# Editing a minibinder against a tyrosine-type recombinase/integrase

The target was a tyrosine-type recombinase/integrase from Enterobacterales.

Target sequence: MRQKRYWRMIRIPERSIKATQLAKKFSDTNAFEAIDSEWYSTKVSGWSKSYADYVKRAFKNNVFPYPGSQLVNEIKPLELLSVLQRMEKRGAPELTSKVLQHCSEVFRYAIVTGRAEYNPAADLGRVSIT

Starting binder: SVEELVEKLEKTAEEIEEILKNNPNIEKSLRELAEKFLKQVKINIKYLKKNPEFLEAARKTLTIEYSIARELRDLLIKVVEESQ

A model of the two together, with the target as the first chain:
């Protein structure tokens, strides 16, 4: 009877699938991009749609590859600073300032919904990016 | 109540932590997922206990995290039982 070995092998793929499902569910709640999307939905009616969409698109294009899929509590000030400095080097200082403001508001929203303890963007506006 | 939800989440997180402590042979990727989840939950609970005026705003997040915590605990128990 090889049933004991057979059942262990069958269960390995099932456990991996479940772990992957849990990881996705956790990320969908706590990743920076997910929190940004949730926050945006609470603010869209109070903002110029075209300007908000421009900033959000630039944010997604410049921030998402580096910290967007990271858990919000794992994003460090130096990671944000490096993203903003890269945007500055490309000659986009006004957009860089708006992206920083957007990041700070998303982190504040994460704090009040119990997903973060501090705002890593809070002091970056006091530091010269240029 | 949201206070009861925090207590349930905290208790379940403690159960997960104990399972990880007592079972060093748990597959690495599952252990890392559980540890990352526990770190996030501990930060959130610590903050909300210091700032109870935010508890209602956190209700949806706490509900989802409690659901994840229960499923993760059950998965870990199953994995441990199957390794014996």
């Amino acid at each position: 009877m090889r049933q004991k070995r057979y059942w262990r092998m069958i269960r390995i793929p099932e456990r991996s699938i479940k772990a992957t499902q849990l990881a996705k569910k956790f990320s969908d709640t706590n990743a920076f991009e997910a929190i940004d999307s949730e926050w945006y939905s609470t603010k869209v009616s109070g903002w110029s749609k075209s300007y908000a969409d421009y900033v959000k698109r630039a944010f997604k294009n410049n921030v998402f590859p580096y910290p967007g899929s990271q858990l919000v509590n794992e994003i460090k000030p130096l990671e944000l600073l490096s993203v903003l400095q890269r945007m500055e080097k490309r000659g986009a200082p006004e957009l860089t300032s708006k992206v920083l403001q957007h990041c700070s508001e998303v982190f504040r929203y994460a704090i009040v919904t119990g997903r973060a303890e501090y705002n890593p963007a809070a002091d970056l506006g006091r530091v010269s990016i240029t | 109540s949201v206070e009861e939800l925090v207590e349930k989440l905290e208790k379940t997180a403690e159960e997960i932590e104990e399972i990880l402590k007592n079972n060093p042979n748990i597959e690495k990727s599952l252990r890392e997922l559980a540890e990352k989840f526990l770190k996030q939950v501990k930060i959130n609970i610590k903050y909300l206990k210091k700032n109870p005026e935010f508890l209602e705003a956190a209700r949806k997040t706490l509900t989802i995290e409690y659901s994840i915590a229960r499923e993760l605990r059950d998965l870990l128990i199953k994995v441990v039982e199957e390794s014996q």

All structures and binding effects here were computed rather than measured, and would need confirming at the bench.

## Variant 1: p.Leu48Val/p.Phe54Met

Binder Leu48, in helix 2, rested against target Gly114, and binder Phe54, in helix 3, against target Val112. In the prediction, p.Leu48Val/p.Phe54Met seemed to leave affinity intact, so the starting design remained the current lead.

Val48 only grazed target Val112, Met54 kept the contact with it, and binder Ala58 left target Thr113. In this pose, another hydrophobic side chain could apparently stand in for the aromatic ring.

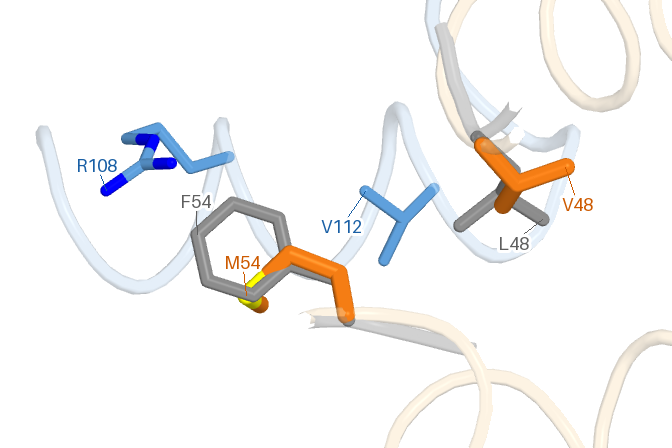
Close-up of p.Leu48Val/p.Phe54Met with target Arg108 and Val112, showing old side chains in gray, new ones in orange and target residues in blue. Only one of the repeated predictions is pictured each time, with dashes for its possible hydrogen bonds; the text counts only contacts that most of the models share.

## Variant 2: p.Ser1Asp/p.Asn44His

Binder Ser1, at the N-terminus, had no lasting target contact. Asn44, in helix 2, hydrogen-bonded to the backbone of target Gly114 and lay against Gly114 and Arg115. The predicted effect of p.Ser1Asp/p.Asn44His on affinity was beneficial, and this variant became the current lead.

The binder shifted, with His44 hydrogen-bonding to target Glu38 and touching Thr113. Binder Gln40 traded its hydrogen bond to the target's Arg115 backbone for one to Thr29. Asp1 stayed clear of the target, which made histidine the likelier cause, but neither edit was tested alone.

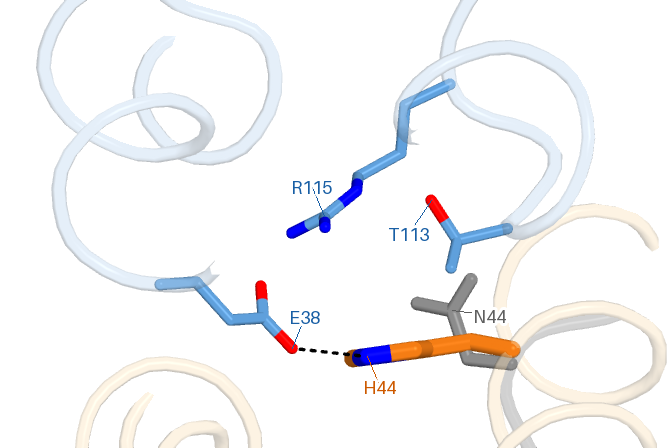
The p.Asn44His edit with target Glu38, Thr113 and Arg115, the old binder overlaid on the new pose.

## Variant 3: p.Phe54Met

Binder Phe54 now sat against target Thr42 and Tyr109. The p.Phe54Met variant was predicted to perform worse than the current lead and was dropped.

Met54 merely brushed target Val112. Binder His44 lost target Glu38 and Thr113, and binder Gln40 lost its hydrogen bond to target Thr29. Methionine had been tolerated in the starting pose, so the shift had probably placed the flat, rigid ring where a flexible chain could not replace it.

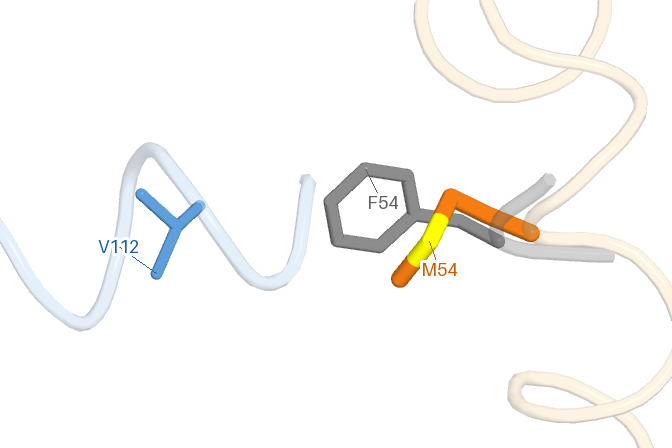
The p.Phe54Met edit with target Val112.

## Variant 4: p.Glu82Asp

Binder Glu82, near the end of helix 3, formed a salt bridge with target Arg15. Following p.Glu82Asp, computed affinity was about maintained, and the current lead stood.

Aspartate, with the same charge but a shorter reach, made no stable contact. This peripheral salt bridge probably contributed little, as is common for ion pairs exposed to water.

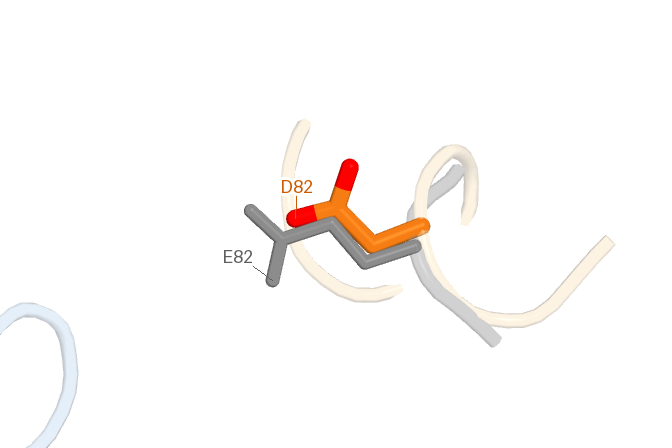
The p.Glu82Asp edit, with no target residue near enough to be drawn.

## Variant 5: p.Ala58Arg

Binder Ala58, in helix 3, touched target Glu38. The sequence containing p.Ala58Arg was modelled as binding with much the same tightness and was not kept.

The pose moved, and Arg58 lay against target Thr113 and hydrogen-bonded to its backbone, close to the like charge of Arg115. Binder Lys36 gained a salt bridge to target Glu74, while binder Gln40 lost its bond to target Thr29. Gains and losses may have cancelled.

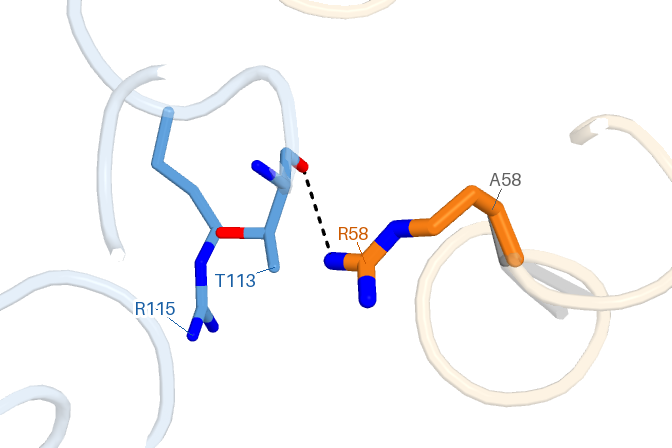
The p.Ala58Arg edit with target Thr113 and Arg115.

## Variant 6: p.Leu33Ile/p.Leu72Arg

Binder Leu33, in helix 2, contacted target Ala23, and binder Leu72, in helix 3, contacted target Leu22. The p.Leu33Ile/p.Leu72Arg mutant was expected to bind far less avidly than the current lead, so both leucines stayed.

Ile33 hardly reached target Ala23, while Arg72 still lay against Leu22. Binder Phe54 also parted from target Tyr109. A charge on this hydrophobic patch was plausibly costly, and beta-branched isoleucine may have fitted poorly, but the two effects could not be separated.

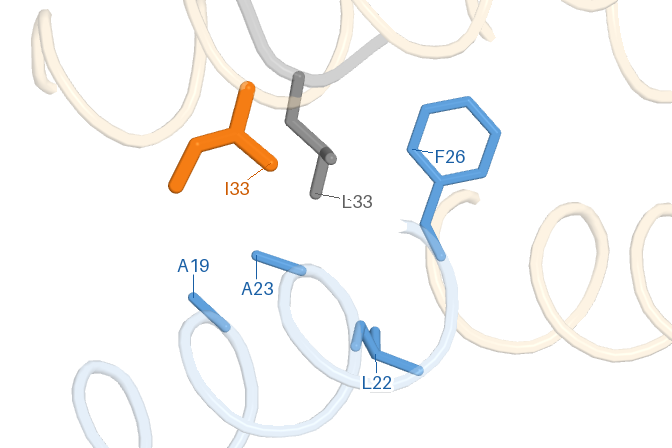
The p.Leu33Ile edit with target Ala19, Leu22, Ala23 and Phe26.

## Variant 7: p.Ile43Ala

Binder Ile43, in helix 2, leaned on target Thr113 and Gly114, where a helix gave way to a loop. In the model, p.Ile43Ala seemed to enhance affinity, and it was carried forward.

Ala43 still touched target Thr113. Binder Gln40 gained contact with target Gly114, and binder Thr61 formed a hydrogen bond to target Glu38. Removing bulk probably let the neighbouring residues settle more closely onto the target.

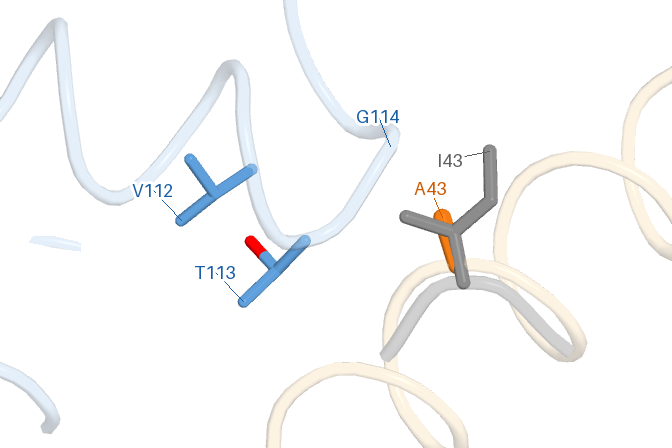
The p.Ile43Ala edit with target Val112, Thr113 and Gly114.

## Variant 8: p.Ala43Leu/p.Ala57Phe

Binder Ala43 touched target Thr113, and binder Ala57, in helix 3, touched target Ser41 and Thr42. The computed effect of p.Ala43Leu/p.Ala57Phe on affinity was strongly detrimental, and the pair was discarded.

Leu43 met target Gly114 instead, and Phe57 retained only Thr42. Binder Gln40 lost its hold on target Thr29 and Gly114, and binder His44 left target Thr113. Either larger side chain, or both, may have propped the surfaces apart.

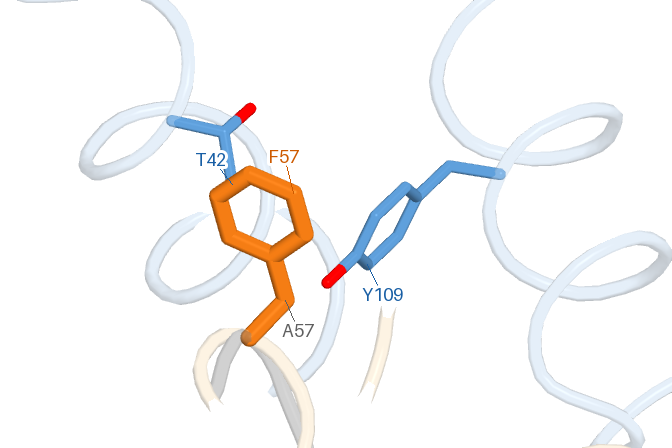
The p.Ala57Phe edit with target Thr42 and Tyr109.

## Variant 9: p.Ala58Ser

Binder Ala58 still rested on target Glu38. Following p.Ala58Ser, predicted affinity increased, and this variant became the current lead.

Ser58 only skimmed target Glu38 and Tyr109. Nearby, binder Glu53, Phe54 and Ala57 gained contacts with target Thr42, Trp39 and Glu38, respectively, although binder His44 lost its hydrogen bond to target Glu38. Serine's own contacts did not explain the gain, which may have come from better seating of this end of helix 3.

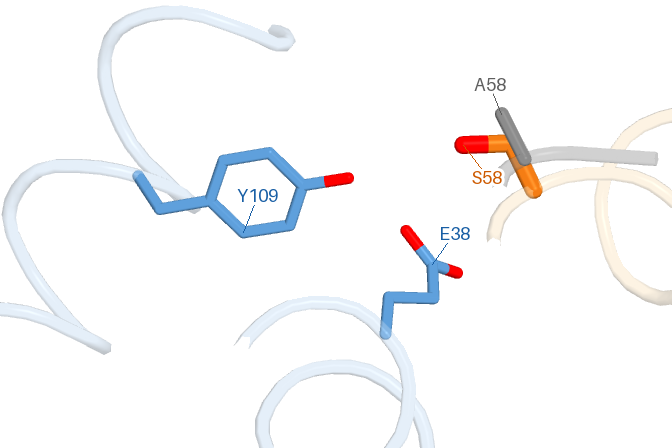
The p.Ala58Ser edit with target Glu38 and Tyr109.

## Variant 10: p.Ala43Phe

The methyl group of binder Ala43 lay against target Thr113. The sequence containing p.Ala43Phe was predicted to bind much more loosely, so alanine was retained.

Phe43 reached target Gly114, Ala116 and Glu117, and the pose shifted. Binder Tyr47 came away from target Tyr109 and Thr113, and binder Gln40 lost its bond to target Thr29. Together with the earlier variants here, this suggested that the favored pose had little room at position 43.

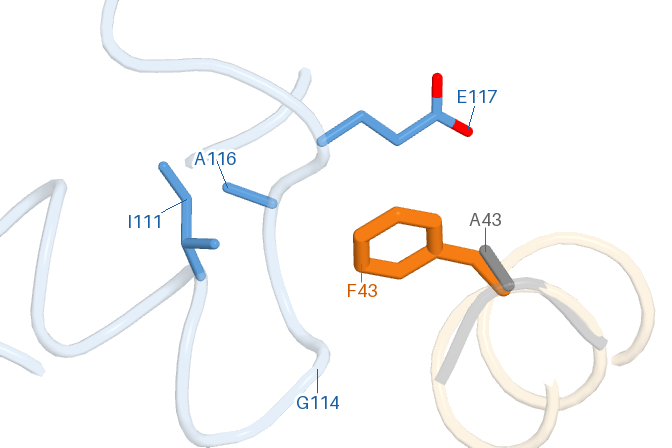
The p.Ala43Phe edit with target Ile111, Gly114, Ala116 and Glu117.

## Variant 11: p.Ile68Val

Binder Ile68, in helix 3, nestled against target Lys25 and Phe26. The p.Ile68Val mutant was expected to bind about as well as the current lead, which stayed in place.

Val68 touched the same residues, and binder Ile64 picked up target Lys25. Valine, also hydrophobic and beta-branched, apparently covered the patch adequately.

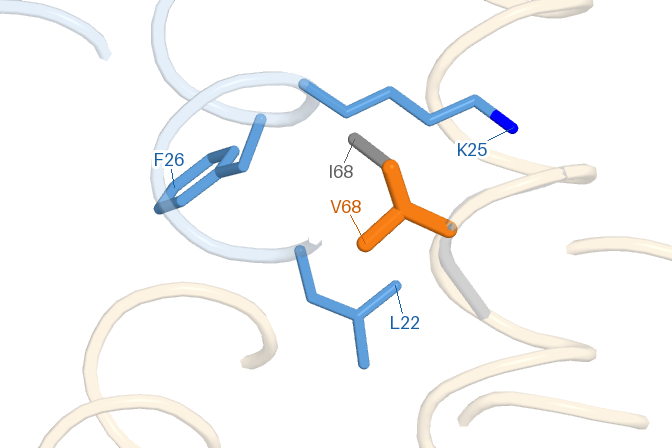
The p.Ile68Val edit with target Leu22, Lys25 and Phe26.

## Variant 12: p.Glu71Gln

Binder Glu71, in helix 3, lay along target Lys18 and Leu22 and formed salt bridges with Lys18 and Lys25. By computation, p.Glu71Gln seemed to leave affinity intact, and it was not adopted.

Gln71 gave up the salt bridges but kept the packing and hydrogen-bonded to target Lys18. The negative charge therefore looked dispensable.

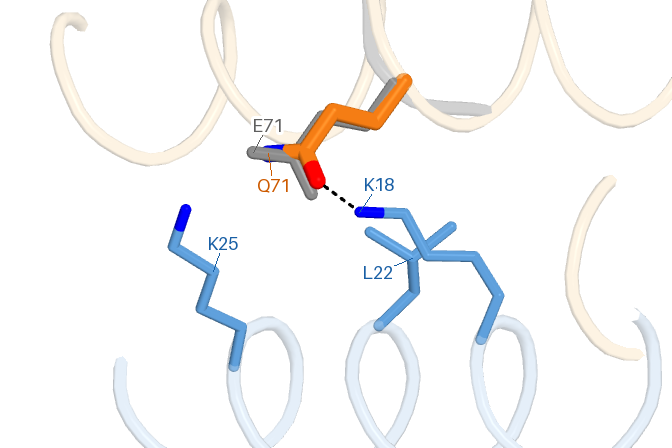
The p.Glu71Gln edit with target Lys18, Leu22 and Lys25.

## Variant 13: p.Ala57Gly

In the current lead, binder Ala57 contacted target Glu38. Essentially no effect on affinity was expected from p.Ala57Gly, and alanine stayed.

Gly57 made only glancing contact with target Glu38, Ser41 and Thr42. The methyl group presumably added little, and glycine's tendency to loosen helices carried no evident cost.

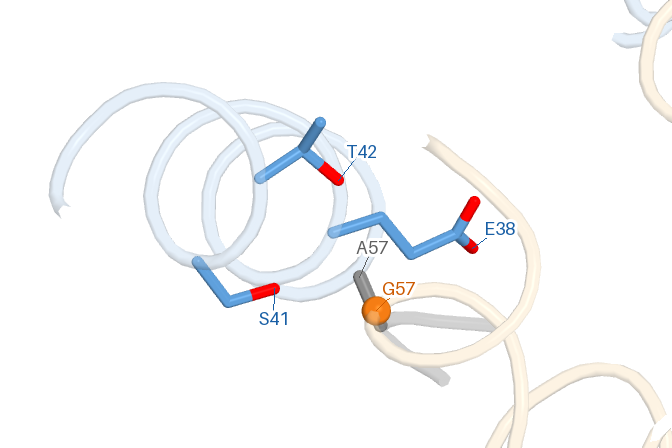
The p.Ala57Gly edit with target Glu38, Ser41 and Thr42.

## Variant 14: p.Ser67Gly

Binder Ser67, midway along helix 3, hydrogen-bonded to target Lys25. In the prediction, the p.Ser67Gly variant performed on par with the current lead and did not replace it.

Gly67 had no persistent target contact. Water could probably satisfy the flexible lysine about as well as the serine hydroxyl had.

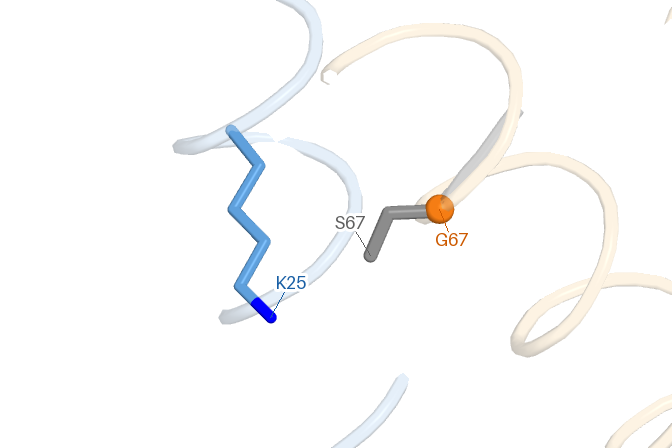
The p.Ser67Gly edit with target Lys25.

## Variant 15: p.Gln40Leu

Binder Gln40, in helix 2, fitted among target Phe26, Gly114 and Arg115 and hydrogen-bonded to Thr29. Following p.Gln40Leu, modelled affinity decreased sharply, and the edit was rejected.

Leu40 kept target Phe26 and Arg115 but lost Gly114 and the hydrogen bond. Binder Glu53, Ala57 and Thr61 also lost contact with target Thr42, Glu38 and Thr29, respectively. A branched, nonpolar side chain likely suited this partly polar site poorly and unsettled the adjacent helix.

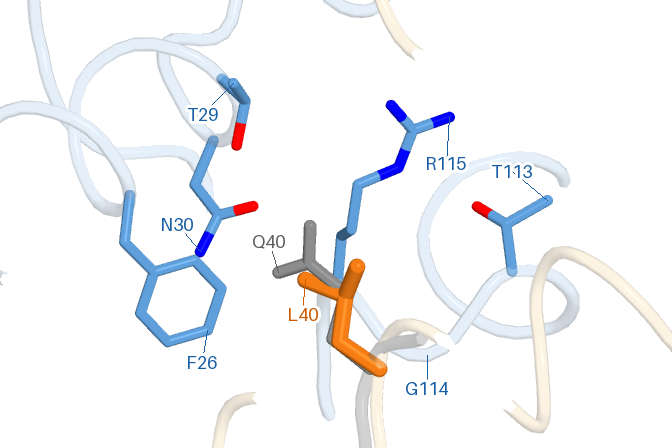
The p.Gln40Leu edit with target Phe26, Thr29, Asn30, Thr113, Gly114 and Arg115.

## Variant 16: p.Glu65Tyr/p.Val79Glu

In helix 3, binder Glu65 just brushed target Thr29, and binder Val79 rested against target Arg15. The sequence containing p.Glu65Tyr/p.Val79Glu was computed to bind with roughly unchanged tightness, so neither edit was kept.

Tyr65 settled onto target Thr29, and Glu79 formed a salt bridge with Arg15. However, binder Lys36, Ala43 and Glu53 left target Phe26, Thr113 and Thr42, respectively, which may have offset any benefit.

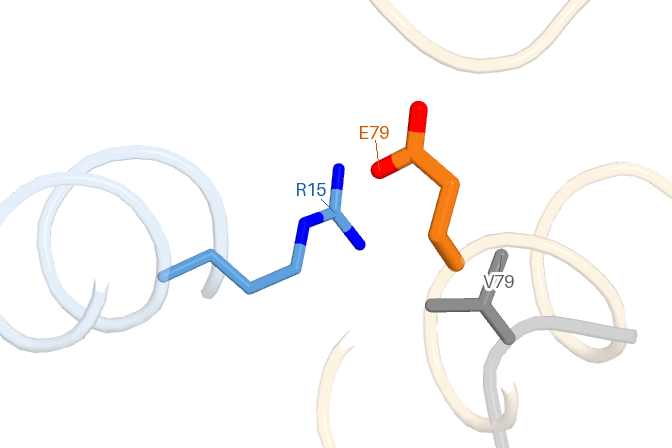
The p.Val79Glu edit with target Arg15.

## Variant 17: p.Gln40Lys

Binder Gln40 still touched target Phe26, Gly114 and Arg115 and hydrogen-bonded to Thr29. The p.Gln40Lys mutant was predicted to bind far less avidly than the current lead and was set aside.

Lys40 preserved all these contacts and added a hydrogen bond to target Asn30, while binder Thr61 lost its contact with target Thr29. The contacts alone did not explain so large a drop. One possibility was the cost of partly burying a positive charge beside target Arg115.

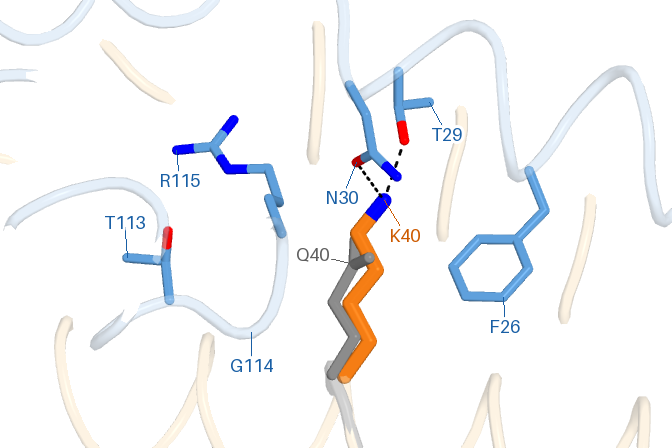
The p.Gln40Lys edit with target Phe26, Thr29, Asn30, Thr113, Gly114 and Arg115.

## Variant 18: p.Glu71Ser

Binder Glu71 paired with the charges of target Lys18 and Lys25 and lay against Lys18 and Leu22. In the model, p.Glu71Ser seemed to preserve affinity, and the current lead was unchanged.

Ser71 touched only target Leu22. As with glutamine, this suggested that pairing with the target's lysines brought little net benefit.

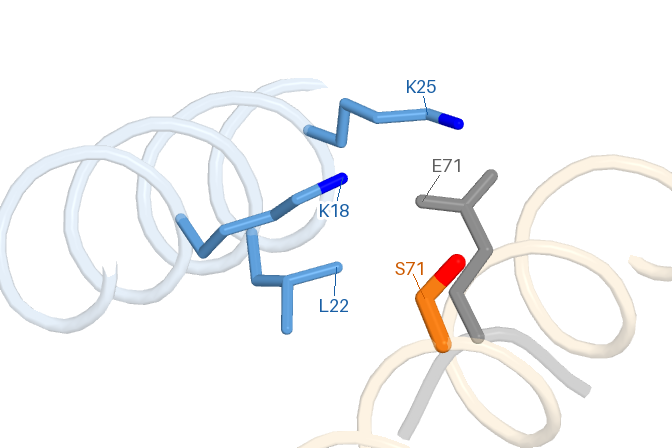
The p.Glu71Ser edit with target Lys18, Leu22 and Lys25.

## The final design: p.Ser1Asp/p.Ile43Ala/p.Asn44His/p.Ala58Ser

The best design overall was variant 9, which was predicted to bind far better than the starting binder.

Final sequence: DVEELVEKLEKTAEEIEEILKNNPNIEKSLRELAEKFLKQVKAHIKYLKKNPEFLEASRKTLTIEYSIARELRDLLIKVVEESQ

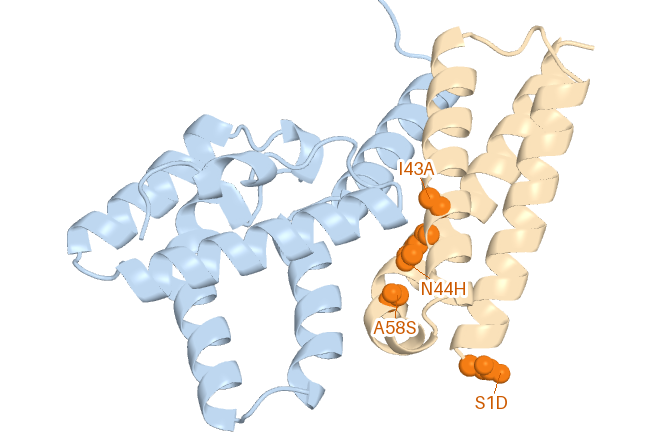
The whole final complex, with the target in pale blue, the binder in pale orange and side chains that differ from the start as orange spheres.

## What this target wants from a binder

On binder helix 2, the predictions favored a neutral, polar glutamine at position 40, between target Phe26, Thr29 and the Gly114–Arg115 loop. Both leucine and lysine were heavily penalized there. They also favored a small residue at binder position 43, facing target Thr113, where alanine beat isoleucine and phenylalanine. Histidine at binder position 44 belonged to the preferred pose, though it was only introduced alongside Asp1.

On binder helix 3, that pose favored phenylalanine over methionine at position 54, against target Trp39, Thr42 and Tyr109, and serine over alanine at position 58. Hydrophobic residues at binder positions 33, 68 and 72 covered the target helix around Leu22, Ala23 and Phe26, with valine sufficient at 68. The polar contacts from binder positions 67, 71 and 82 to target Lys25, Lys18 and Arg15 could be given up one position at a time with little predicted change.

The predictions argued against bulk at binder position 43 and against a nonpolar or positive side chain at 40. Phe57, Ile33 and Arg72 were also suspect, though each appeared only in a paired edit. Overall, they favored a close fit of both binder helices over extra salt bridges or larger side chains.